# Substitutions in a minibinder against a Tat pathway signal sequence domain protein

The target is a Tat pathway signal sequence domain protein from Streptosporangiaceae.

Target sequence: MIKSLTGTLLVAAAATTLMAAPAAASTAGASSASVSASTATSKSAATASAQLIRTKVYFGRCRDTCTIKVRVTNISRRNLFNVRLNARLKVNGRKAGTCTDYVGGLRARRTTWAACTVRTSTLSNLYNDYLDGFSGFRYYASTYVSYRYYR

Starting binder: DREKKRLAFAEVDPLFDALMDTIEEIERMYENGEISEEELEEAKEAARQAFVAASDEVYEYYSQ

The predicted pose of the binder on its target:
């Protein structure tokens, strides 16, 4: 912990020179990032309900508003209904807003697309800070898909 | 009924934000060795189920 602080200071000095480093670090949260809080990929023993849906995040335009597109796959043999996407955007590690989309029905083994757009003053301000050269613009999303099915 | 749907989403958005904060804290506890892998998955699932229950109440209210 204390040694990591010293190492952090060295990284901070490098981060000072890395202020000239491109916002390419923001590419880790780029539109193709599949950061998903659905965590349907966690251990199978405790996540039986997560076995029904798989998601992948694809960003649309992400600037002063941010469109989060999600490819939603029903990997089960059950027809799902009331399928909904919830998403939270973070930029530079800060919460930038949430959004929701109603998918509706999703038949067994089928894939569909959901999308929603974050339109918050927080996001706009973070984007303006980036344009003014005060920060990077590294974004990523956490998603969760909820649903029901008939037994 | 687009207005009812918009209102429902507005109420669910903060519930989802809270769920994500809870998940992040649980994951931090696991990474720090404070909980086991089994406890991690159980806690995350419990939080998800609480969110589903709360959000379903919102959707039912606005479906009237």
């Amino acid at each position: 912990m204390i040694k990591s602080l010293t190492g952090t200071l060295l990284v901070a000095a490098a981060a000072t020179t890395l202020m000239a480093a491109p916002a390419a670090a923001s590419t880790a949260g780029a539109s193709s990032a599949s950061v998903s809080a659905s965590t349907a990929t966690s251990k199978s023993a405790a996540t039986a309900s997560a076995q029904l849906i798989r998601t992948k995040v694809y960003f649309g335009r992400c600037r002063d508003t941010c469109t989060i597109k999600v490819r939603v796959t029903n990997i089960s043999r059950r027809n799902l209904f009331n399928v909904r996407l919830n998403a939270r955007l973070k930029v530079n590690g800060r919460k930038a807003g949430t959004c929701t989309d109603y998918v509706g029905g999703l038949r067994a083994r089928r894939t569909t697309w959901a999308a929603c757009t974050v339109r918050t003053s927080t996001l706009s301000n973070l984007y303006n800070d980036y344009l003014d050269g005060f920060s990077g613009f590294r974004y990523y999303a956490s998603t969760y898909v909820s649903y029901r099915y008939y037994r | 009924d687009r207005e009812k749907k918009r209102l429902a989403f507005a109420e669910v958005d903060p519930l989802f934000d809270a769920l994500m904060d809870t998940i992040e804290e649980i994951e931090r506890m696991y990474e720090n060795g404070e909980i086991s892998e089994e406890e991690l998955e159980e806690a995350k699932e419990a939080a998800r189920q609480a969110f589903v229950a709360a959000s379903d109440e919102v959707y039912e209210y606005y479906s009237q």

All structures and outcomes here are computational predictions, untested by experiment.

## F16Q

Binder F16, on helix 1, lies against target N86, A87, R88 and Y144. With glutamine there, the design ranks worse than the starting binder, which remains the parent. It cannot be placed reliably on the target, probably because a flexible amide is a poor replacement for a broad nonpolar ring.

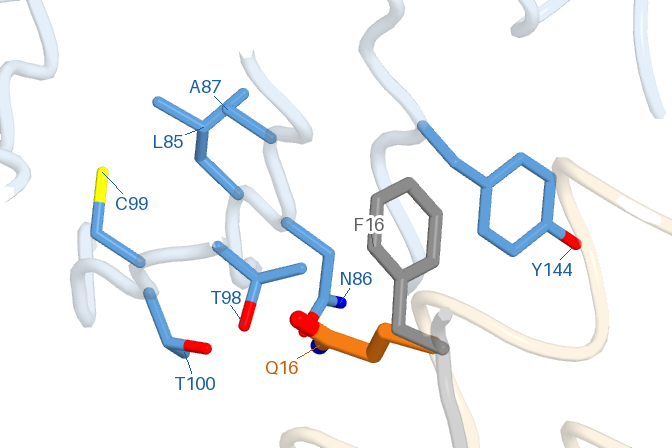
F16Q near target N86, A87 and Y144, with the old side chain gray, the new one orange and target residues blue. In every panel, a dashed line is a polar contact in that particular model; the text follows the consensus of the predictions, so the two can differ.

## F9Y

F9, on binder helix 1, rests on target T100. Tyrosine leaves the ranking essentially unchanged and is not kept. The binder moves somewhat, but its ring still meets T100, suggesting that the hydroxyl adds little by itself.

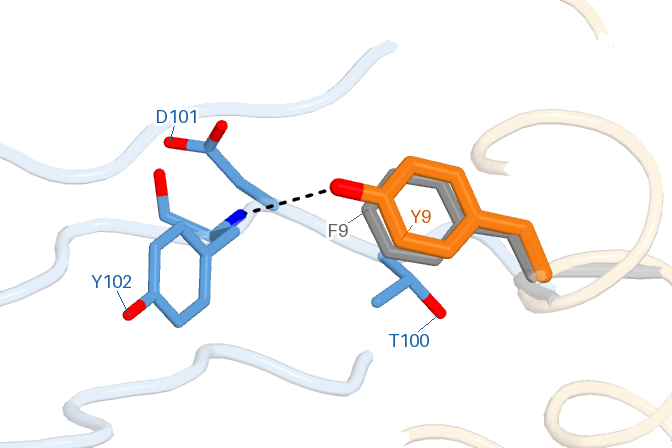
F9Y beside target T100, D101 and Y102.

## R2E+F9Y+D13N

Binder R2 has no stable target contact, F9 touches target T100, and D13 lies against target T98 while hydrogen-bonding to T100. Together, the substitutions are predicted to improve binding greatly, and this design becomes the parent.

The binder docks differently, yet Y9 and N13 keep the same partners and E2 has none. Since F9Y alone is neutral, the gain presumably needs R2E, D13N or both, but their shares cannot be separated.

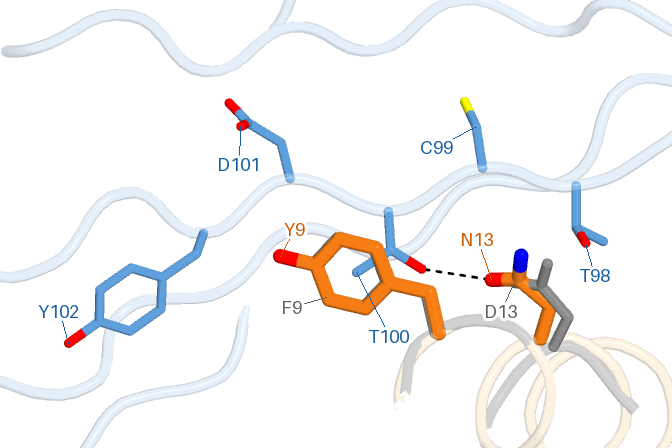
F9Y+D13N with target T98 through Y102.

## E37K

E37, on binder helix 2, has no lasting contact with the target. Reversing its charge makes the modelled interaction stronger, and E37K is carried forward. The binder takes a different orientation, but K37 also lacks a partner, so direct contacts do not explain the gain.

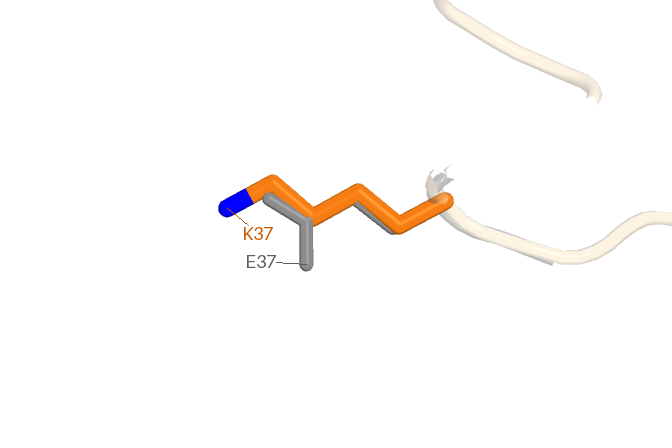
E37K, with no target residue close enough to show.

## D21I

Binder D21, on helix 1, forms salt bridges with target R88 and K95. The isoleucine design ranks far worse. I21 finds no regular partner, and binder D17 loses its backbone hydrogen bond with R88. Although binder Y9 moves from target T100 to Y102, this apparently cannot offset removing a carboxylate from a basic patch.

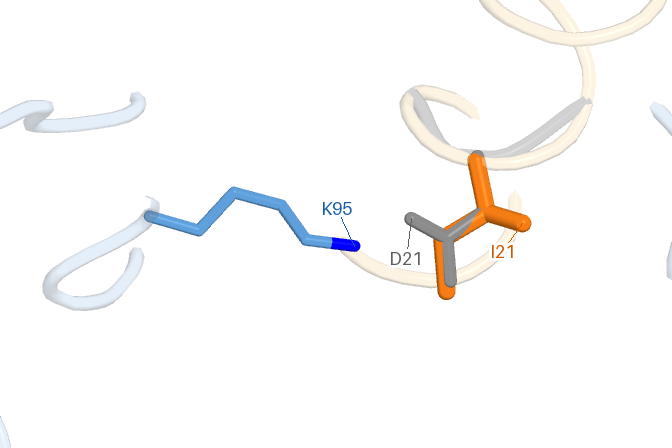
D21I near target K95.

## V12E

V12, on binder helix 1, only grazes target N86. Glutamate makes no appreciable difference to predicted binding, and the parent stays. E12 gains a salt bridge with target R84 and a hydrogen bond to N86, while binder D17 and M20 lose some contacts. The gains and losses may cancel.

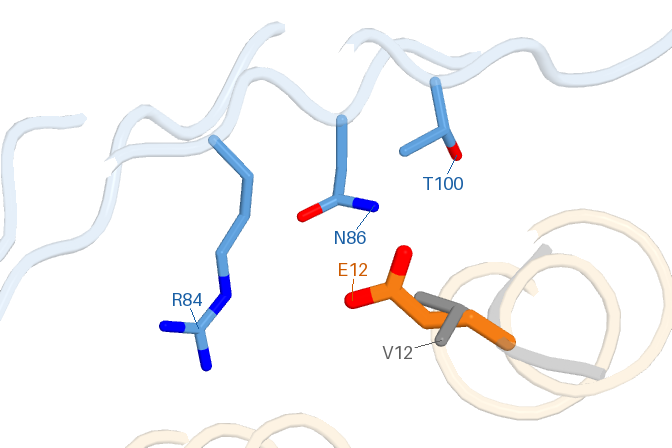
V12E with target R84, N86 and T100.

## E45Q

Binder E45, on helix 2, brushes target S34. The modelled interaction gets weaker with glutamine. Q45 holds no contact, and the repositioned binder loses the backbone hydrogen bond between its D17 and target R88. The effect may be indirect, given how marginal the original contact is.

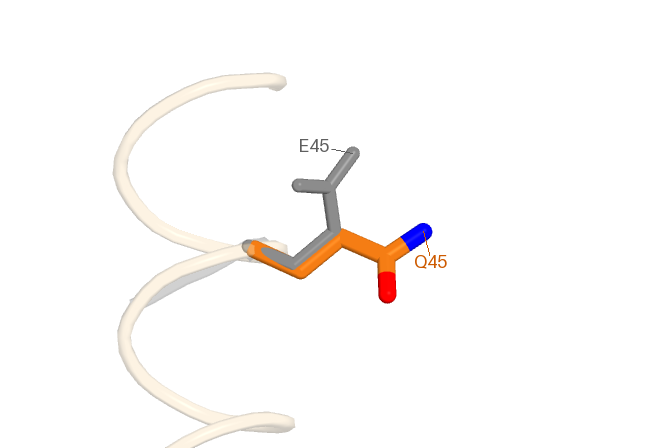
E45Q, with no target residue within drawing distance.

## V52Y

V52, on binder helix 2, sits against target Y144. Tyrosine is predicted to impair binding severely. Y52 lies on target S146 instead, in a different docking arrangement, which suggests that the ring is too large for the space valine occupies.

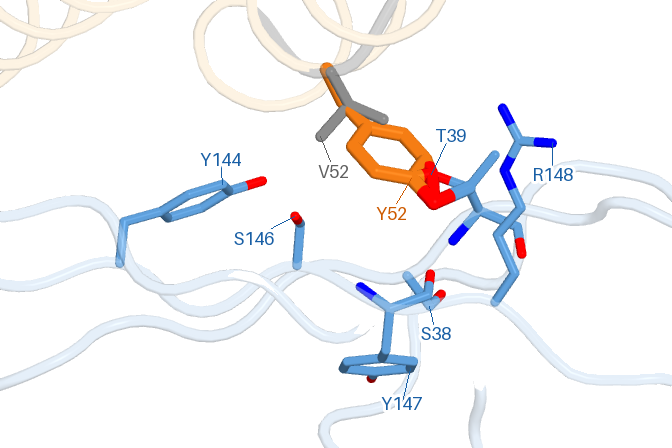
V52Y among target Y144, S146, Y147 and R148.

## E45A

This substitution shortens binder E45, which lightly touches target S34. The design ranks worse than the parent. The binder settles differently, with A45 making no consistent contact. Both replacements at this position remove a negative charge, which may matter at long range or for helix stability, but the contacts leave the cause open.

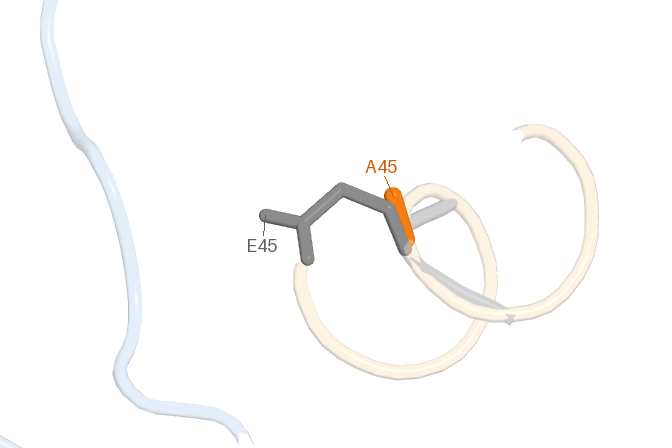
E45A, with no target residue near enough to appear.

## F16Y

In the parent, binder F16 contacts target N86, A87, R88, T143 and Y144. Adding a hydroxyl makes the modelled interaction much weaker. Y16 keeps most of these neighbours and hydrogen-bonds to the Y144 backbone, but binder N13 loses its hydrogen bond to target T100. Accommodating a polar group here probably pushes helix 1 out of its preferred seat.

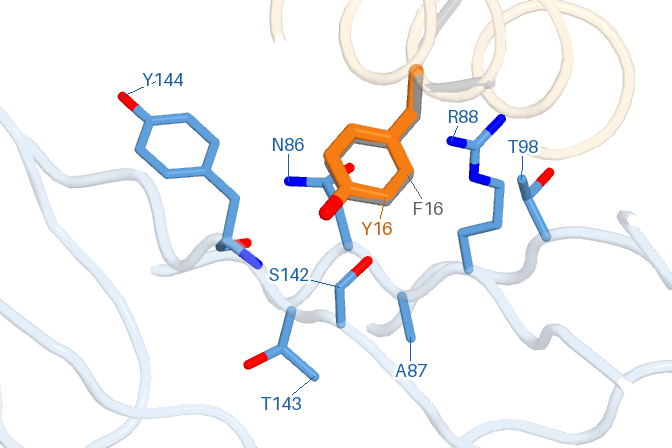
F16Y with target N86, A87, R88, T98 and Y144.

## N13Q+D17Y+R48F

Binder N13 engages target T98 and T100, binder D17 forms salt bridges with target R88 and K95, and binder R48 leans on target Y144. Replacing all three gives a design that ranks far worse and has no dependable placement. Losing the charge of D17 is a plausible cause, though no substitution is isolated.

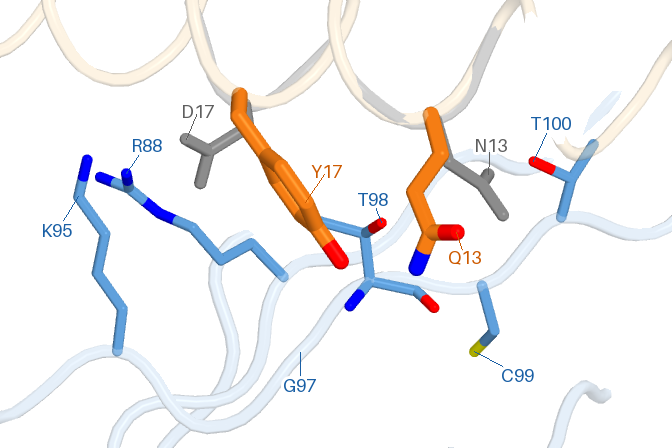
N13Q+D17Y near target R88, K95, T98 and T100.

## Q49W

Q49, on binder helix 2, skims target S34 and V35. Tryptophan is predicted to impair binding. W49 finds no stable partner. Binder D56 gains a salt bridge to target R148, but helix 1 loses packing against target K95 and S142. The bulky ring seems to disturb the fit without contributing to it.

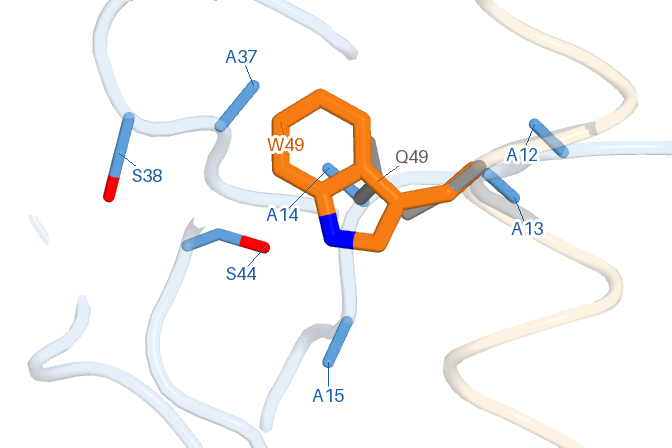
Q49W with target residues including A37, S38 and S44.

## Y9L+F16I+F51Y

Binder Y9 covers target T100, while binder F16 and F51 both meet target N86 and Y144. This combination ranks far worse, and its position on the target is uncertain. Smaller branched side chains at 9 and 16 may cover the strands less well than rings, although F51Y could also contribute.

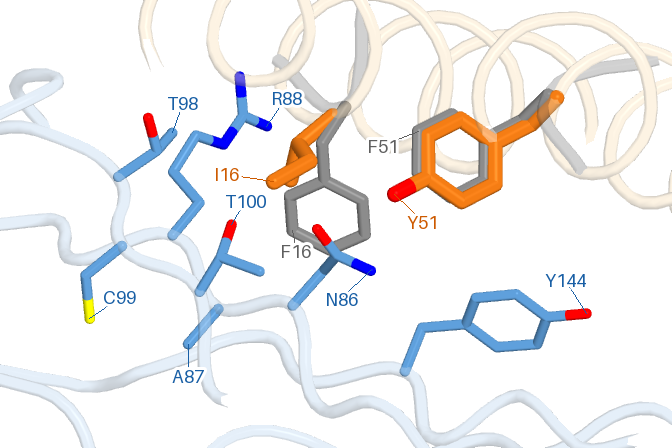
F16I+F51Y near target N86, A87, R88 and Y144.

## A8V

A8, on binder helix 1, makes no persistent target contact. With valine the modelled interaction gets much stronger, and this design is the new parent.

V8 has no partner either, but the binder adjusts its position. Its Y9 hydrogen-bonds to the backbone of target Y102, and its N13 gains a backbone hydrogen bond with target T98 and packing against C99. Binder M20 and V52 loosen from target S142 and Y144, respectively. Valine may therefore act indirectly, seating helix 1 better along this strand.

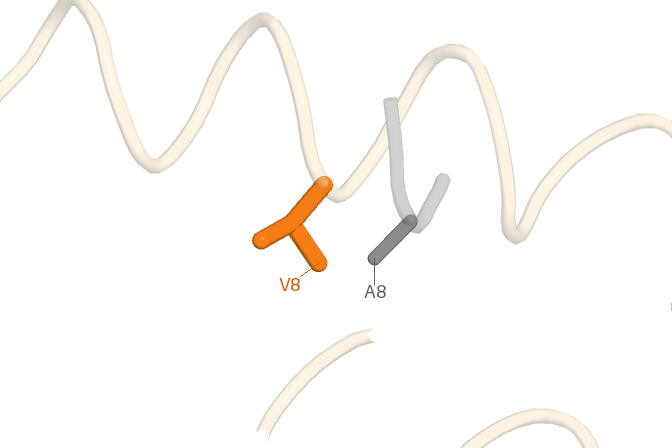
A8V, with no target residue close enough to draw.

## F16Y+V52S+D56L

Binder F16 occupies the patch around target N86 and Y144, binder V52 grazes Y144, and binder D56 forms a salt bridge with target R84. These substitutions are predicted to impair binding greatly, leaving no trustworthy docking arrangement. F16Y, unfavourable alone in an earlier parent, is one suspect, and the lost carboxylate is another.

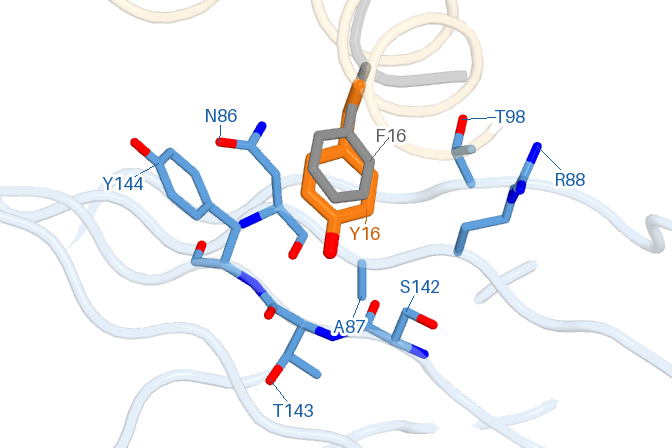
F16Y beside target N86, R88, T143 and Y144.

## D56Q

Here only D56 changes, the partner of target R84 on binder helix 2. The design ranks far worse. Q56 merely brushes target R148, and binder Y9 and N13 lose the contacts gained with A8V. The salt bridge thus appears to help position both helices.

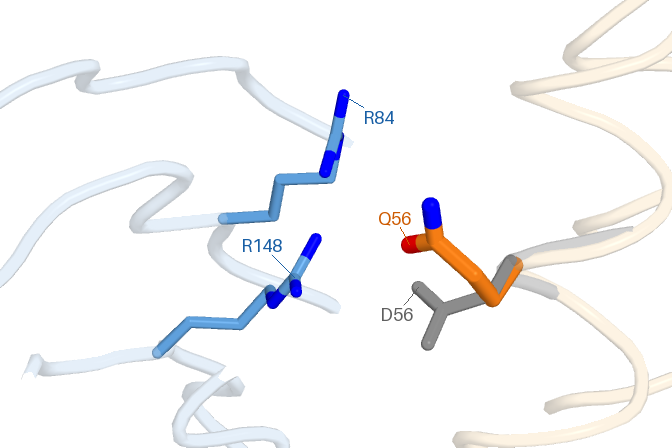
D56Q with target R84 and R148.

## S55A

S55, on binder helix 2, makes only glancing contact with target R84. Removing its hydroxyl leaves the modelled interaction much weaker. A55 still grazes R84, while binder D17 loses its backbone hydrogen bond with target R88. These modest changes do not account for so large an effect.

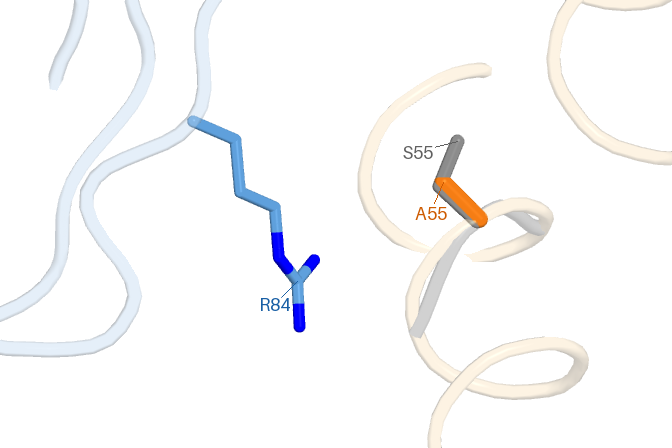
S55A beside target R84.

## D56Y

Tyrosine replaces binder D56, the acid paired with target R84. The result ranks far worse than the parent. Y56 hydrogen-bonds to target N82, S146 and Y147 and lies along S146 through R148, but the salt bridge is gone, and helix 1 loses the same contacts as with D56Q. New local contacts apparently cannot replace that charge pair.

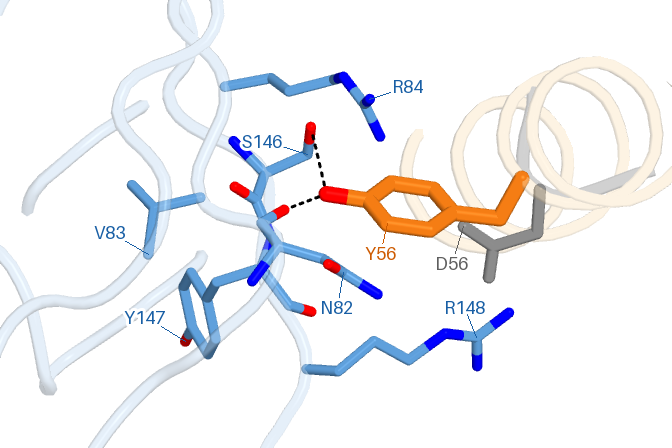
D56Y among target N82, R84, S146, Y147 and R148.

## Y9K+D17Q+Y59Q

Binder Y9 contacts target T100 and Y102, binder D17 pairs with target R88 and K95, and binder Y59 rests on target R84 and Y102. Changing them together is predicted to impair binding sharply, and no reliable complex emerges. The loss of two rings and an acid is the likely reason, with individual effects unresolved.

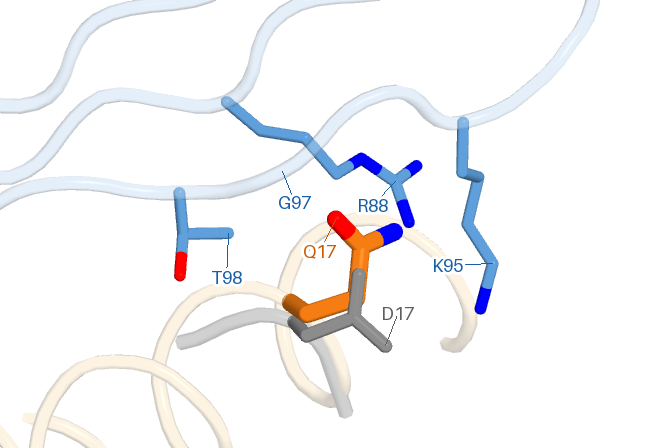
D17Q near target R88, K95, G97 and T98.

## R2E+A8V+F9Y+D13N+E37K

The best design carries these five substitutions, ranks far better than the starting binder and has a confidently predicted interface.

Final sequence: DEEKKRLVYAEVNPLFDALMDTIEEIERMYENGEISKEELEEAKEAARQAFVAASDEVYEYYSQ

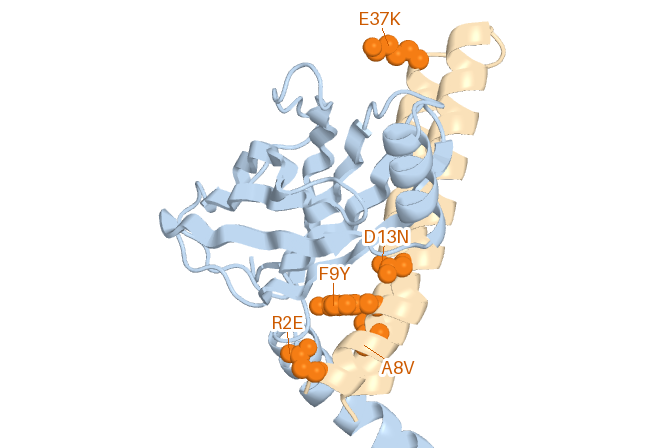
The final complex, with the target pale blue, the binder pale orange and side chains that differ from the start as orange spheres.

The predictions favor a binder that lays aromatic rings on the target's strands and meets their basic residues with acids. On helix 1, that means phenylalanine at 16, against target N86 through R88 and Y144, and the acids D17, D21 and E24 facing target R88, K90 and K95. Of those acids, only D21 is tested alone. Binder Y9 and N13 supply packing and hydrogen bonds along target T98 through Y102.

On helix 2, they favor aspartate at 56 opposite target R84, serine at 55, a compact valine at 52 and glutamate at 45. Binder R48 and F51 cover target Y144, and binder Y59 covers target R84 and Y102, though none is varied alone. Binder V8 and K37 are favored without direct contacts, so positions outside the interface deserve attention.

The predictions argue against polar groups at binder position 16, large aromatics at 49 or 52, and removing the charge at 21 or 56. Extra contacts are no guarantee of a better ranking, particularly when they come at the expense of existing ones on helix 1.